Biochemist: A phenylalanine on one of the target's strands lies amid the binder's side chains. The target is a YbaK/prolyl-tRNA synthetase associated region from Brachyspira, and the design is a helical minibinder.

Target: MISEKVLKVLNELGIEHKEFEEKGATKTVEDAAKSLNIEKGQVAKSILLKPVKKDFFMLIASGDKKISSKKTKEYFGCKTNFASAEDTYNLTGFTFGGVCPFGIDERITVLVDKSMKRFDDLYIACGSDSSLAKMSYDEIINKISNIEVDLTE

Starting binder: SEELRRILSDLRSLEKRLIRAALNDEPDEAEQRRLKRLVREVLERVKGEGLVSEEDVESVDRIEESDLYSFIKIMAEGQRRVRAAIAAQ

Predicted starting complex, target first:
């Protein structure tokens, strides 16, 4: 179930969203793609990254792509780790499967990966393992973050 | 139980190893296969405690060996379930 904090943000921004009755229906990219009968690339994943010399960033990218070690190192100017489950929870209050850019601390910079431009509609977790927000690439850029990157392969 | 605590310790250790490997160490195919085997082995122990299903374990086999981020997520979920089981005792 979407929390009150996340739901408030979705409603304030006018973002279409859906809750699923089955627990875990959107827990993974594969689960979400199956639940909606869509391509995995249309399911966006939100991933916290920790460049060793910088604070945390959140990357939104298509679910069918891998995050590139080479591109992230070039972009951040240093080695980068995925955030641990503990750090993710402590920073956002989300567990994996529900991590989303909605209602997070504004000090976390959100990066929007160009991989998502391939699709008209994207589906993004929104705080639980049984809910998705539906957004176009333009909506993500305009409502979430205008920082475009190319960090996938 | 003491076994649950040992499983939790192993899940945490493997998560840390996977995080280091995923974007920094550029593990070769042999190391990737080894990491996947370790993930499967510890998840079997979690299943042995009744905290994940056979399908959860079998799903590991379908994950590409290079997809270390998926393995990180599985270790994190295993930790959550084991912690909940310890707390329930």
């Amino acid at each position: 179930m979407i929390s009150e904090k996340v739901l408030k943000v979705l409603n304030e921004l006018g973002i279409e969203h859906k809750e699923f009755e089955e627990k875990g229906a959107t827990k993974t990219v594969e689960d979400a793609a199956k639940s909606l009968n869509i391509e995995k690339g249309q399911v966006a994943k939100s991933i916290l990254l920790k460049p060793v010399k910088k604070d945390f960033f959140m990357l939104i990218a298509s679910g069918d792509k891998k995050i590139s070690s080479k591109k992230t190192k070039e972009y951040f100017g240093c080695k980068t780790n995925f955030a641990s489950a503990e750090d993710t929870y402590n920073l956002t209050g989300f567990t994996f499967g529900g991590v989303c850019p909605f209602g997070i601390d504004e000090r976390i910079t959100v990066l929007v990966d160009k991989s998502m431009k391939r699709f008209d509609d994207l589906y993004i977790a929104c705080g639980s393992d049984s809910s998705l927000a539906k957004m176009s690439y333009d909506e993500i850029i305009n409502k979430i973050s205008n920082i475009e990157v190319d960090l996938t392969e | 139980s003491e076994e649950l605590r040992r499983i939790l310790s192993d899940l945490r250790s493997l998560e840390k190893r996977l995080i280091r490997a995923a974007l920094n160490d550029e593990p070769d195919e042999a190391e990737q296969r080894r990491l996947k085997r370790l993930v499967r082995e510890v998840l079997e122990r979690v299943k042995g405690e009744g905290l994940v299903s056979e399908e959860d374990v079998e799903s590991v086999d379908r994950i590409e060996e290079s997809d270390l981020y998926s393995f990180i997520k599985i270790m994190a979920e295993g930790q959550r379930r084991v912690r909940a089981a310890i707390a329930a005792q």

How do they meet?

Structural biologist: That residue is the target's Phe82, contacted by binder Ala22, Leu23, Tyr69 and Ile72. The binder's first helix and the following loop lie along target residues 79 to 85, while its fourth helix covers target Phe96. All structures and binding effects here are computed, not measured.

Biochemist: What happens with binder serine 70 to aspartate plus isoleucine 86 to leucine?

Structural biologist: Predicted affinity increases, making this the current lead. Neither fourth-helix position has a steady target contact beforehand. Leu86 still has none, and Asp70 sits near the like-charged target Glu30. Elsewhere, binder Ser66 gains a hydrogen bond and Asp67 a salt bridge, both to target Lys66. These may explain the gain, but neither substitution can be credited alone.

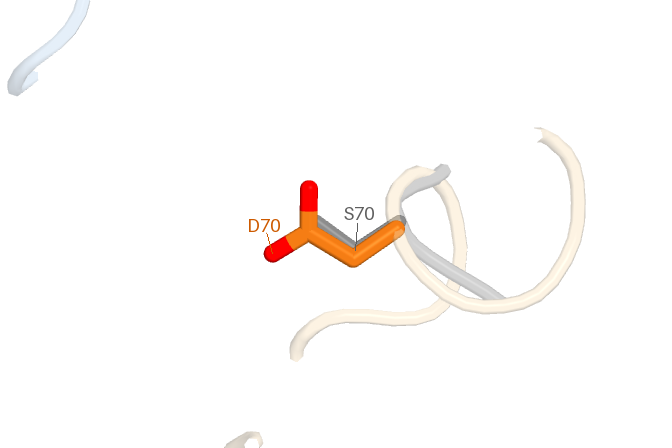
Serine 70 to aspartate, with no target residue near enough to draw; close-ups show old side chains gray, new ones orange and target residues blue. The close-ups each come from a single predicted structure, whose polar contacts are dashed; the discussion ignores those that don't recur across predictions.

Biochemist: And leucine 23 to glutamine?

Structural biologist: Predicted affinity decreases sharply. From its loop, binder Leu23 nestles against target Ile67, Ser69, Thr80, Asn81 and Phe82, and its backbone hydrogen-bonds to Ser69. With glutamine, no reliable binding arrangement emerges. A polar amide probably suits this partly greasy hollow poorly.

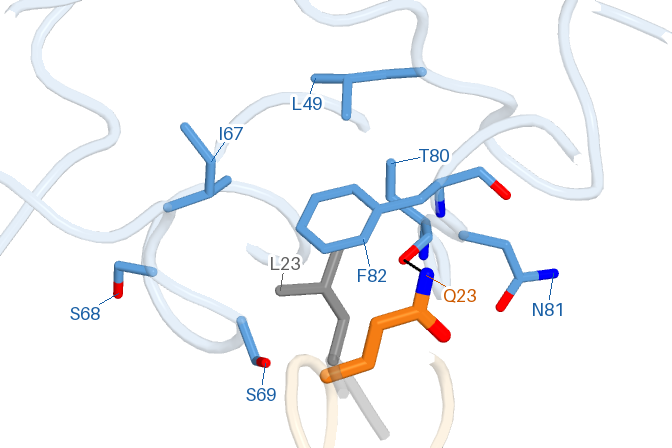
Leucine 23 to glutamine, with target Ile67, Ser69 and Phe82.

Biochemist: What about glutamate 77 to aspartate, in the fourth helix?

Structural biologist: Predicted affinity is essentially unchanged, so the current lead stays. The shorter acid keeps the salt bridge to target Lys27, whose flexible side chain can presumably adjust. Binder Ala76 loses contact with target Ala85 at no evident cost.

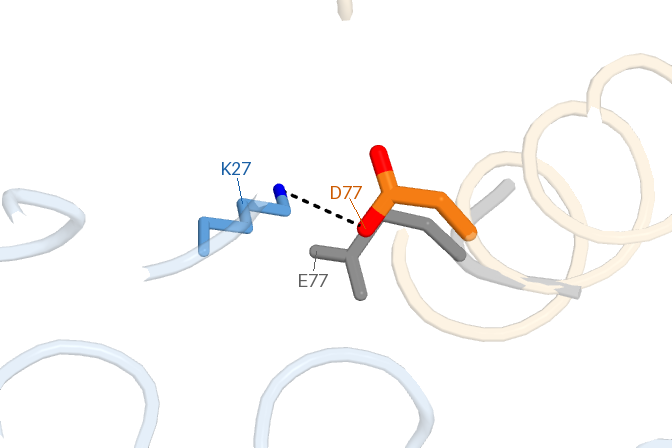
Glutamate 77 to aspartate, beside target Lys27.

Biochemist: Glutamate 15 to tyrosine, in the first helix?

Structural biologist: There is a large decrease in predicted affinity. Binder Glu15 rests on target Ser84 and hydrogen-bonds to the backbone of Ala85, where a helix begins. Carboxylates suit the exposed backbone amides at such places. Tyrosine probably cannot copy that interaction, and the binder's placement becomes uncertain.

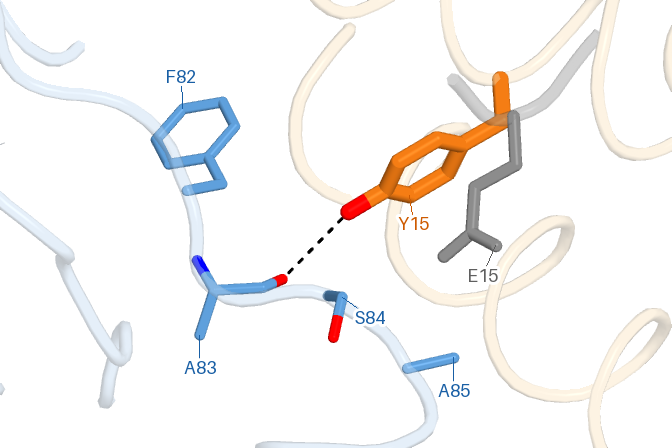
Glutamate 15 to tyrosine, near target Ser84 and Ala85.

Biochemist: Suppose glutamate 15 to asparagine comes with asparagine 24 to tyrosine.

Structural biologist: Predicted affinity decreases steeply, with no dependable docked structure. In the current lead, binder Asn24 lies in the loop against target Lys79 and hydrogen-bonds to Asn81. This candidate replaces both that small amide and Glu15, so either substitution could be responsible.

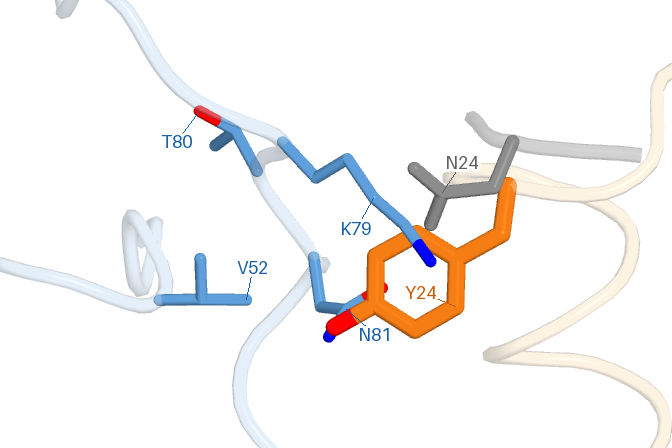
Asparagine 24 to tyrosine, overlaid on the earlier pose, with target Lys79, Thr80 and Asn81.

Biochemist: How does aspartate 25 to glutamate fare with lysine 73 to valine?

Structural biologist: Predicted affinity increases, and both enter the current lead. Binder loop position 25 has no steady target contact either way. In the fourth helix, Val73 leans on target Phe96, as the lysine does. A compact hydrocarbon may suit that ring better than a long, charged side chain, though the pairing leaves the credit unresolved.

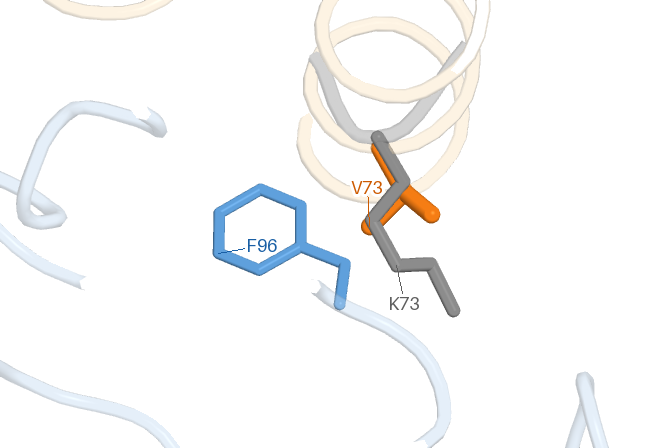
Lysine 73 to valine, against target Phe96.

Biochemist: Glutamate 15 to lysine, together with leucine 23 to isoleucine?

Structural biologist: Predicted affinity decreases. Binder Lys15 only grazes target Ala85, without the backbone hydrogen bond. Ile23 still meets target Ile67 and Phe82 but loses Ser69. The binder shifts, and its Ile19 leaves target Asn81 and Ser84. Charge reversal, altered branching or both could be the cause.

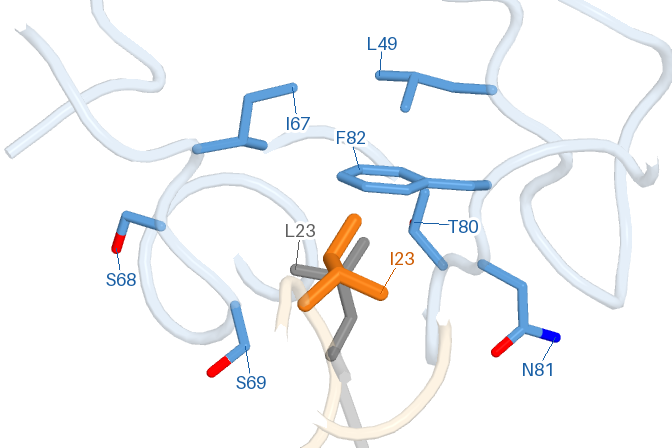
Leucine 23 to isoleucine, among target Ile67, Ser69 and Phe82.

Biochemist: What comes of leucine 23 to glutamate plus aspartate 67 to tyrosine?

Structural biologist: A large decrease in predicted affinity. Binder Glu23 hydrogen-bonds to the backbone of target Phe82 but gives up Ile67 and Ser69. In its own loop, binder Tyr67 trades the salt bridge to target Lys66 for contact with Lys40 and Asp64, and the binder moves. Lost hydrophobic packing and lost charge pairing may both contribute.

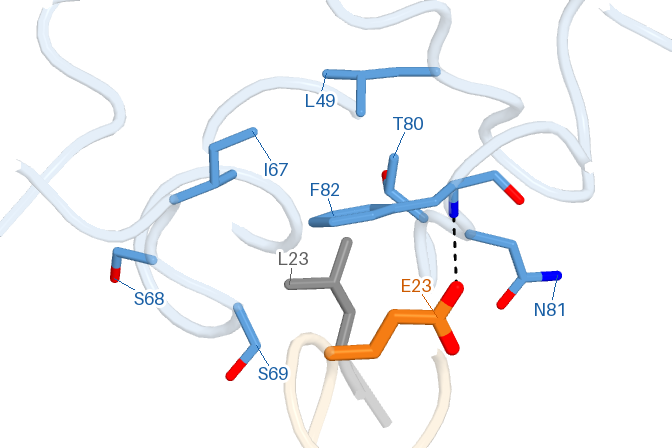
Leucine 23 to glutamate, with target Ile67, Asn81 and Phe82.

Biochemist: And glutamate 15 to tryptophan with asparagine 24 to histidine?

Structural biologist: Here predicted affinity decreases. Binder Trp15 touches target Ser84 but makes no hydrogen bond to Ala85. His24 keeps target Lys79 and the bond to Asn81, yet lacks the one Asn24 makes to the Thr80 backbone in the current lead. The binder settles differently, suggesting that these backbone bonds help position it.

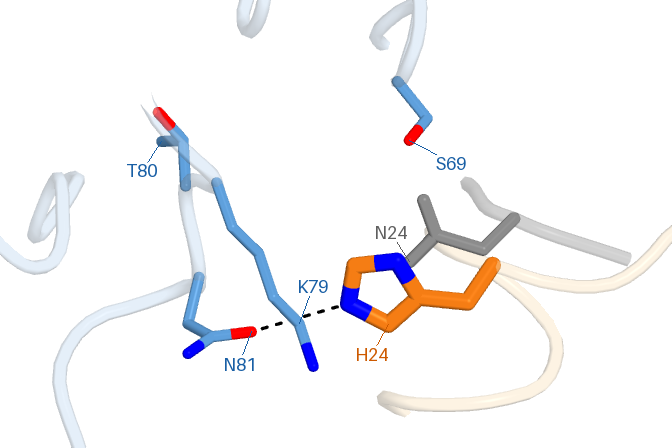
Asparagine 24 to histidine, with the old binder overlaid on the new pose, near target Lys79, Thr80 and Asn81.

Biochemist: What does valine 73 to phenylalanine do?

Structural biologist: Predicted affinity decreases substantially. Binder Phe73 reaches beyond target Phe96 to Ala85, Thr88, Thr95 and Val99, but the binder is displaced and its Ala76 comes off Phe96. The ring appears too bulky to fit without disturbing its neighbors, so touching more of the target need not help.

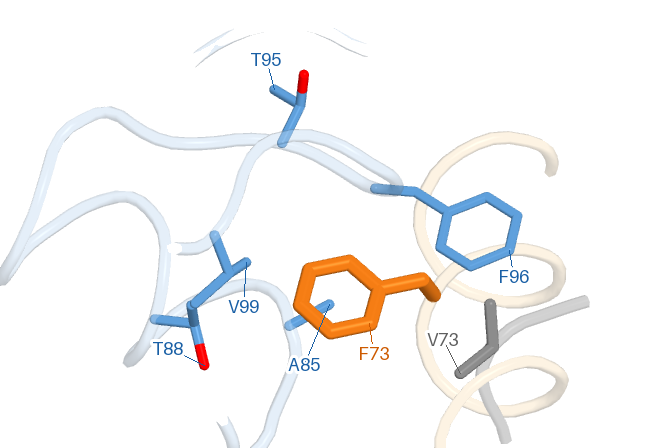
Valine 73 to phenylalanine, among target Ala85, Thr88, Thr95, Phe96 and Val99.

Biochemist: Glutamate 15 to leucine, paired with leucine 23 to histidine?

Structural biologist: The decrease in predicted affinity is large. Binder Leu15 merely brushes target Ala85, and its side chain cannot hydrogen-bond. His23 bonds to target Thr72 and the Thr80 backbone, but the bond to Ser69 disappears. The binder slides, taking its Ile19 off target Asn81 and Ser84. The new polar contacts apparently cannot compensate.

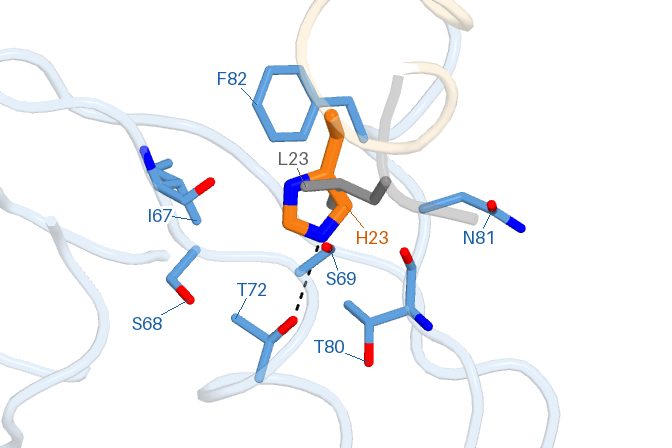
Leucine 23 to histidine, with target Ser69, Thr72, Thr80 and Phe82.

Biochemist: How about leucine 23 to tyrosine and tyrosine 69 to phenylalanine?

Structural biologist: Predicted affinity decreases for this candidate. Binder Tyr23 keeps the backbone bond to target Ser69 and adds bonds to Thr72 and the Thr80 backbone. In the fourth helix, Phe69 keeps target Ile47 but exchanges Phe82 for Lys45. Binder Glu15 and Ile19 both leave target Ser84, so the larger residue at 23 may be prying the first helix away.

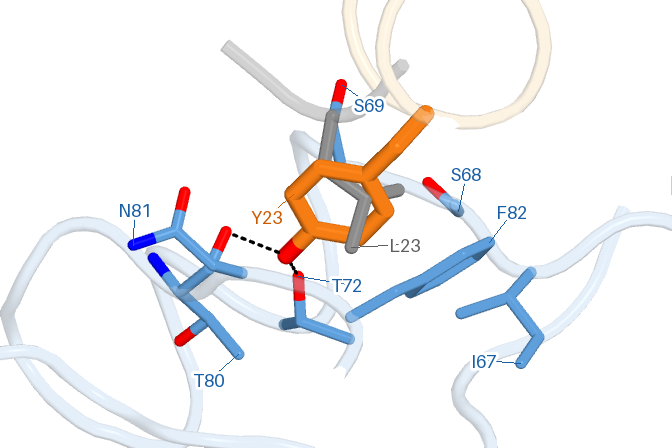
Leucine 23 to tyrosine, near target Ser69, Thr72, Thr80 and Phe82.

Biochemist: Serine 66 to tryptophan, along with valine 73 to isoleucine?

Structural biologist: Predicted affinity stays about level, and neither is kept. In its loop, binder Trp66 exchanges the hydrogen bond to target Lys66 for packing along Asp64, Lys65 and Lys66. Ile73 retains target Phe96 and reaches Lys27, while binder Glu15 loses target Ser84. Gains and losses may cancel, but a modestly larger aliphatic residue seems tolerable at 73.

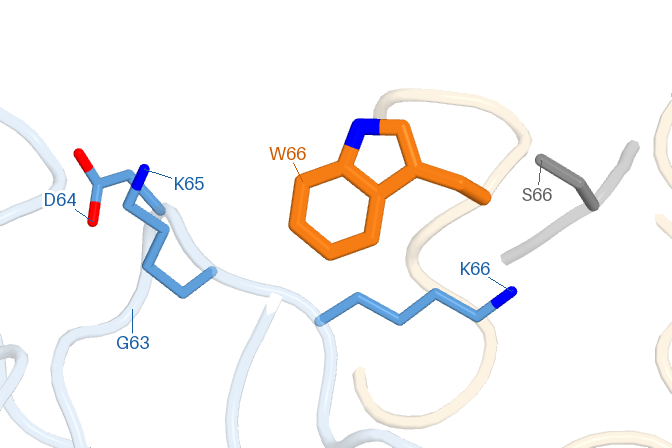
Serine 66 to tryptophan, alongside target Asp64, Lys65 and Lys66.

Biochemist: What if glutamate 15 to leucine accompanies tyrosine 69 to phenylalanine?

Structural biologist: Predicted affinity decreases greatly. Binder Leu15 again scarcely reaches target Ala85, and Phe69 again leaves target Phe82 for Lys45. The binder repositions, and its Ser66 loses target Lys66. The tyrosine hydroxyl might help orient the ring, but no candidate removes it alone.

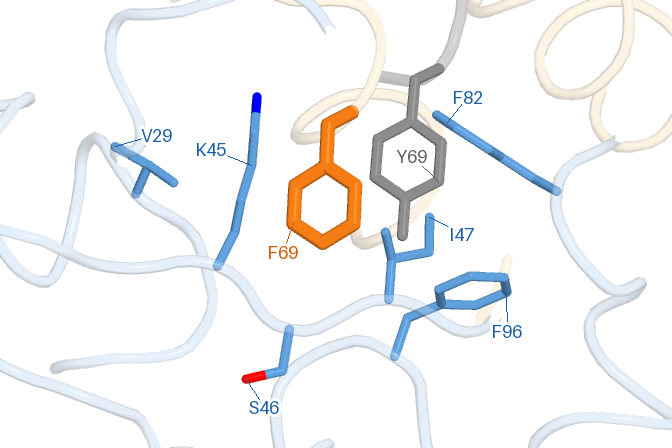
Tyrosine 69 to phenylalanine, with target Lys45, Ile47 and Phe82.

Biochemist: And arginine 12 to leucine, in the first helix?

Structural biologist: Predicted affinity increases, and this becomes the current lead. Binder Arg12 forms a salt bridge with target Glu86, whereas Leu12 has no steady target contact. Binder Arg83 takes over the pairing with Glu86. Perhaps it is the better-placed partner, though the contacts alone do not establish why the exchange helps.

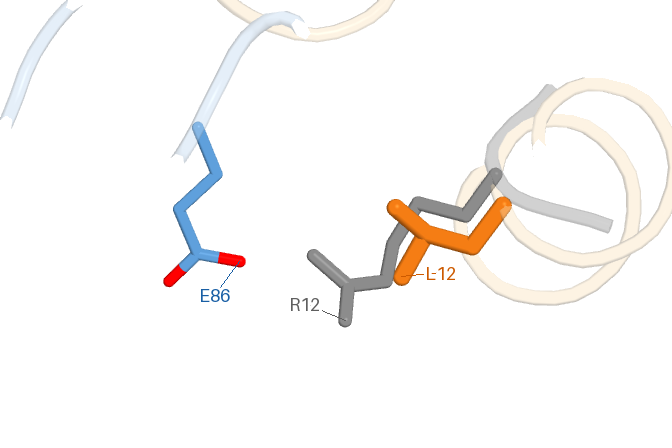
Arginine 12 to leucine, near target Glu86.

Biochemist: What about asparagine 24 to leucine?

Structural biologist: Predicted affinity decreases, so Asn24 stays. Binder Leu24 lies against target Lys79, Thr80 and Asn81 but loses the hydrogen bonds to the Thr80 backbone and Asn81. Since the two side chains are similar in size, this stretch of target probably favors the amide's polarity.

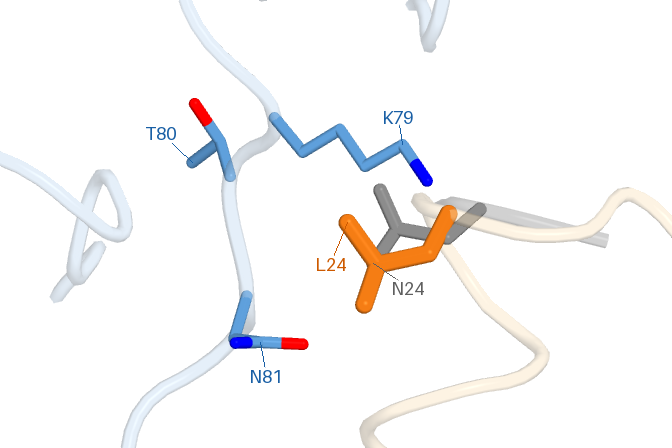
Asparagine 24 to leucine, against target Lys79, Thr80 and Asn81.

Biochemist: Which design comes out best overall?

Structural biologist: The one combining arginine 12 to leucine, aspartate 25 to glutamate, serine 70 to aspartate, lysine 73 to valine and isoleucine 86 to leucine. Its predicted affinity is far above the starting binder's, and its interface is modelled with confidence.

Final binder: SEELRRILSDLLSLEKRLIRAALNEEPDEAEQRRLKRLVREVLERVKGEGLVSEEDVESVDRIEESDLYDFIVIMAEGQRRVRAALAAQ

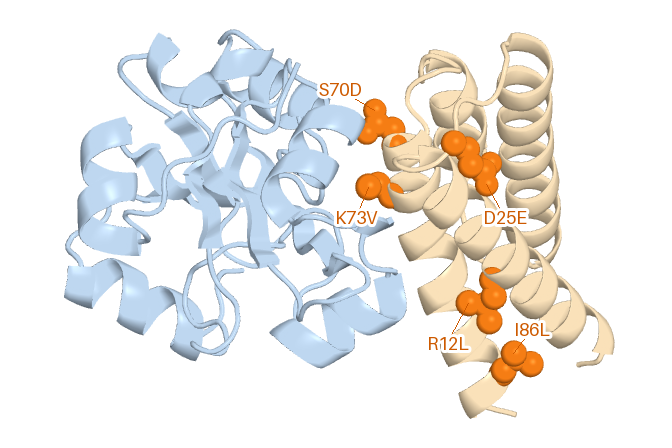
The whole final complex, with the target pale blue, the binder pale orange and side chains that differ from the start as orange spheres.

Biochemist: So what does this target want from a binder?

Structural biologist: The predictions favor leucine at binder position 23, fitted between target Ile67 and Phe82, with Ala22 and Tyr69 also against Phe82. They favor hydrogen-bonding side chains nearby: Glu15 for the backbone of target Ala85, and Asn24 for target Thr80 and Asn81. Between those, binder Ile19 rests on target Asn81 and Ser84.

Target Phe96 appears best served by compact aliphatic residues, such as binder Val73 and Ala76. Around the edges, the favored design pairs binder Ser66 and Asp67 with target Lys66, and binder Arg83, rather than Arg12, with target Glu86.

The predictions argue against glutamine at 23, leucine at 24 and an aromatic ring at 73. Every candidate that replaces Glu15 or Leu23 also loses predicted affinity, although most carry a second substitution. Avoid pursuing extra contacts at the price of dislodging the binder's first helix and the loop that follows it.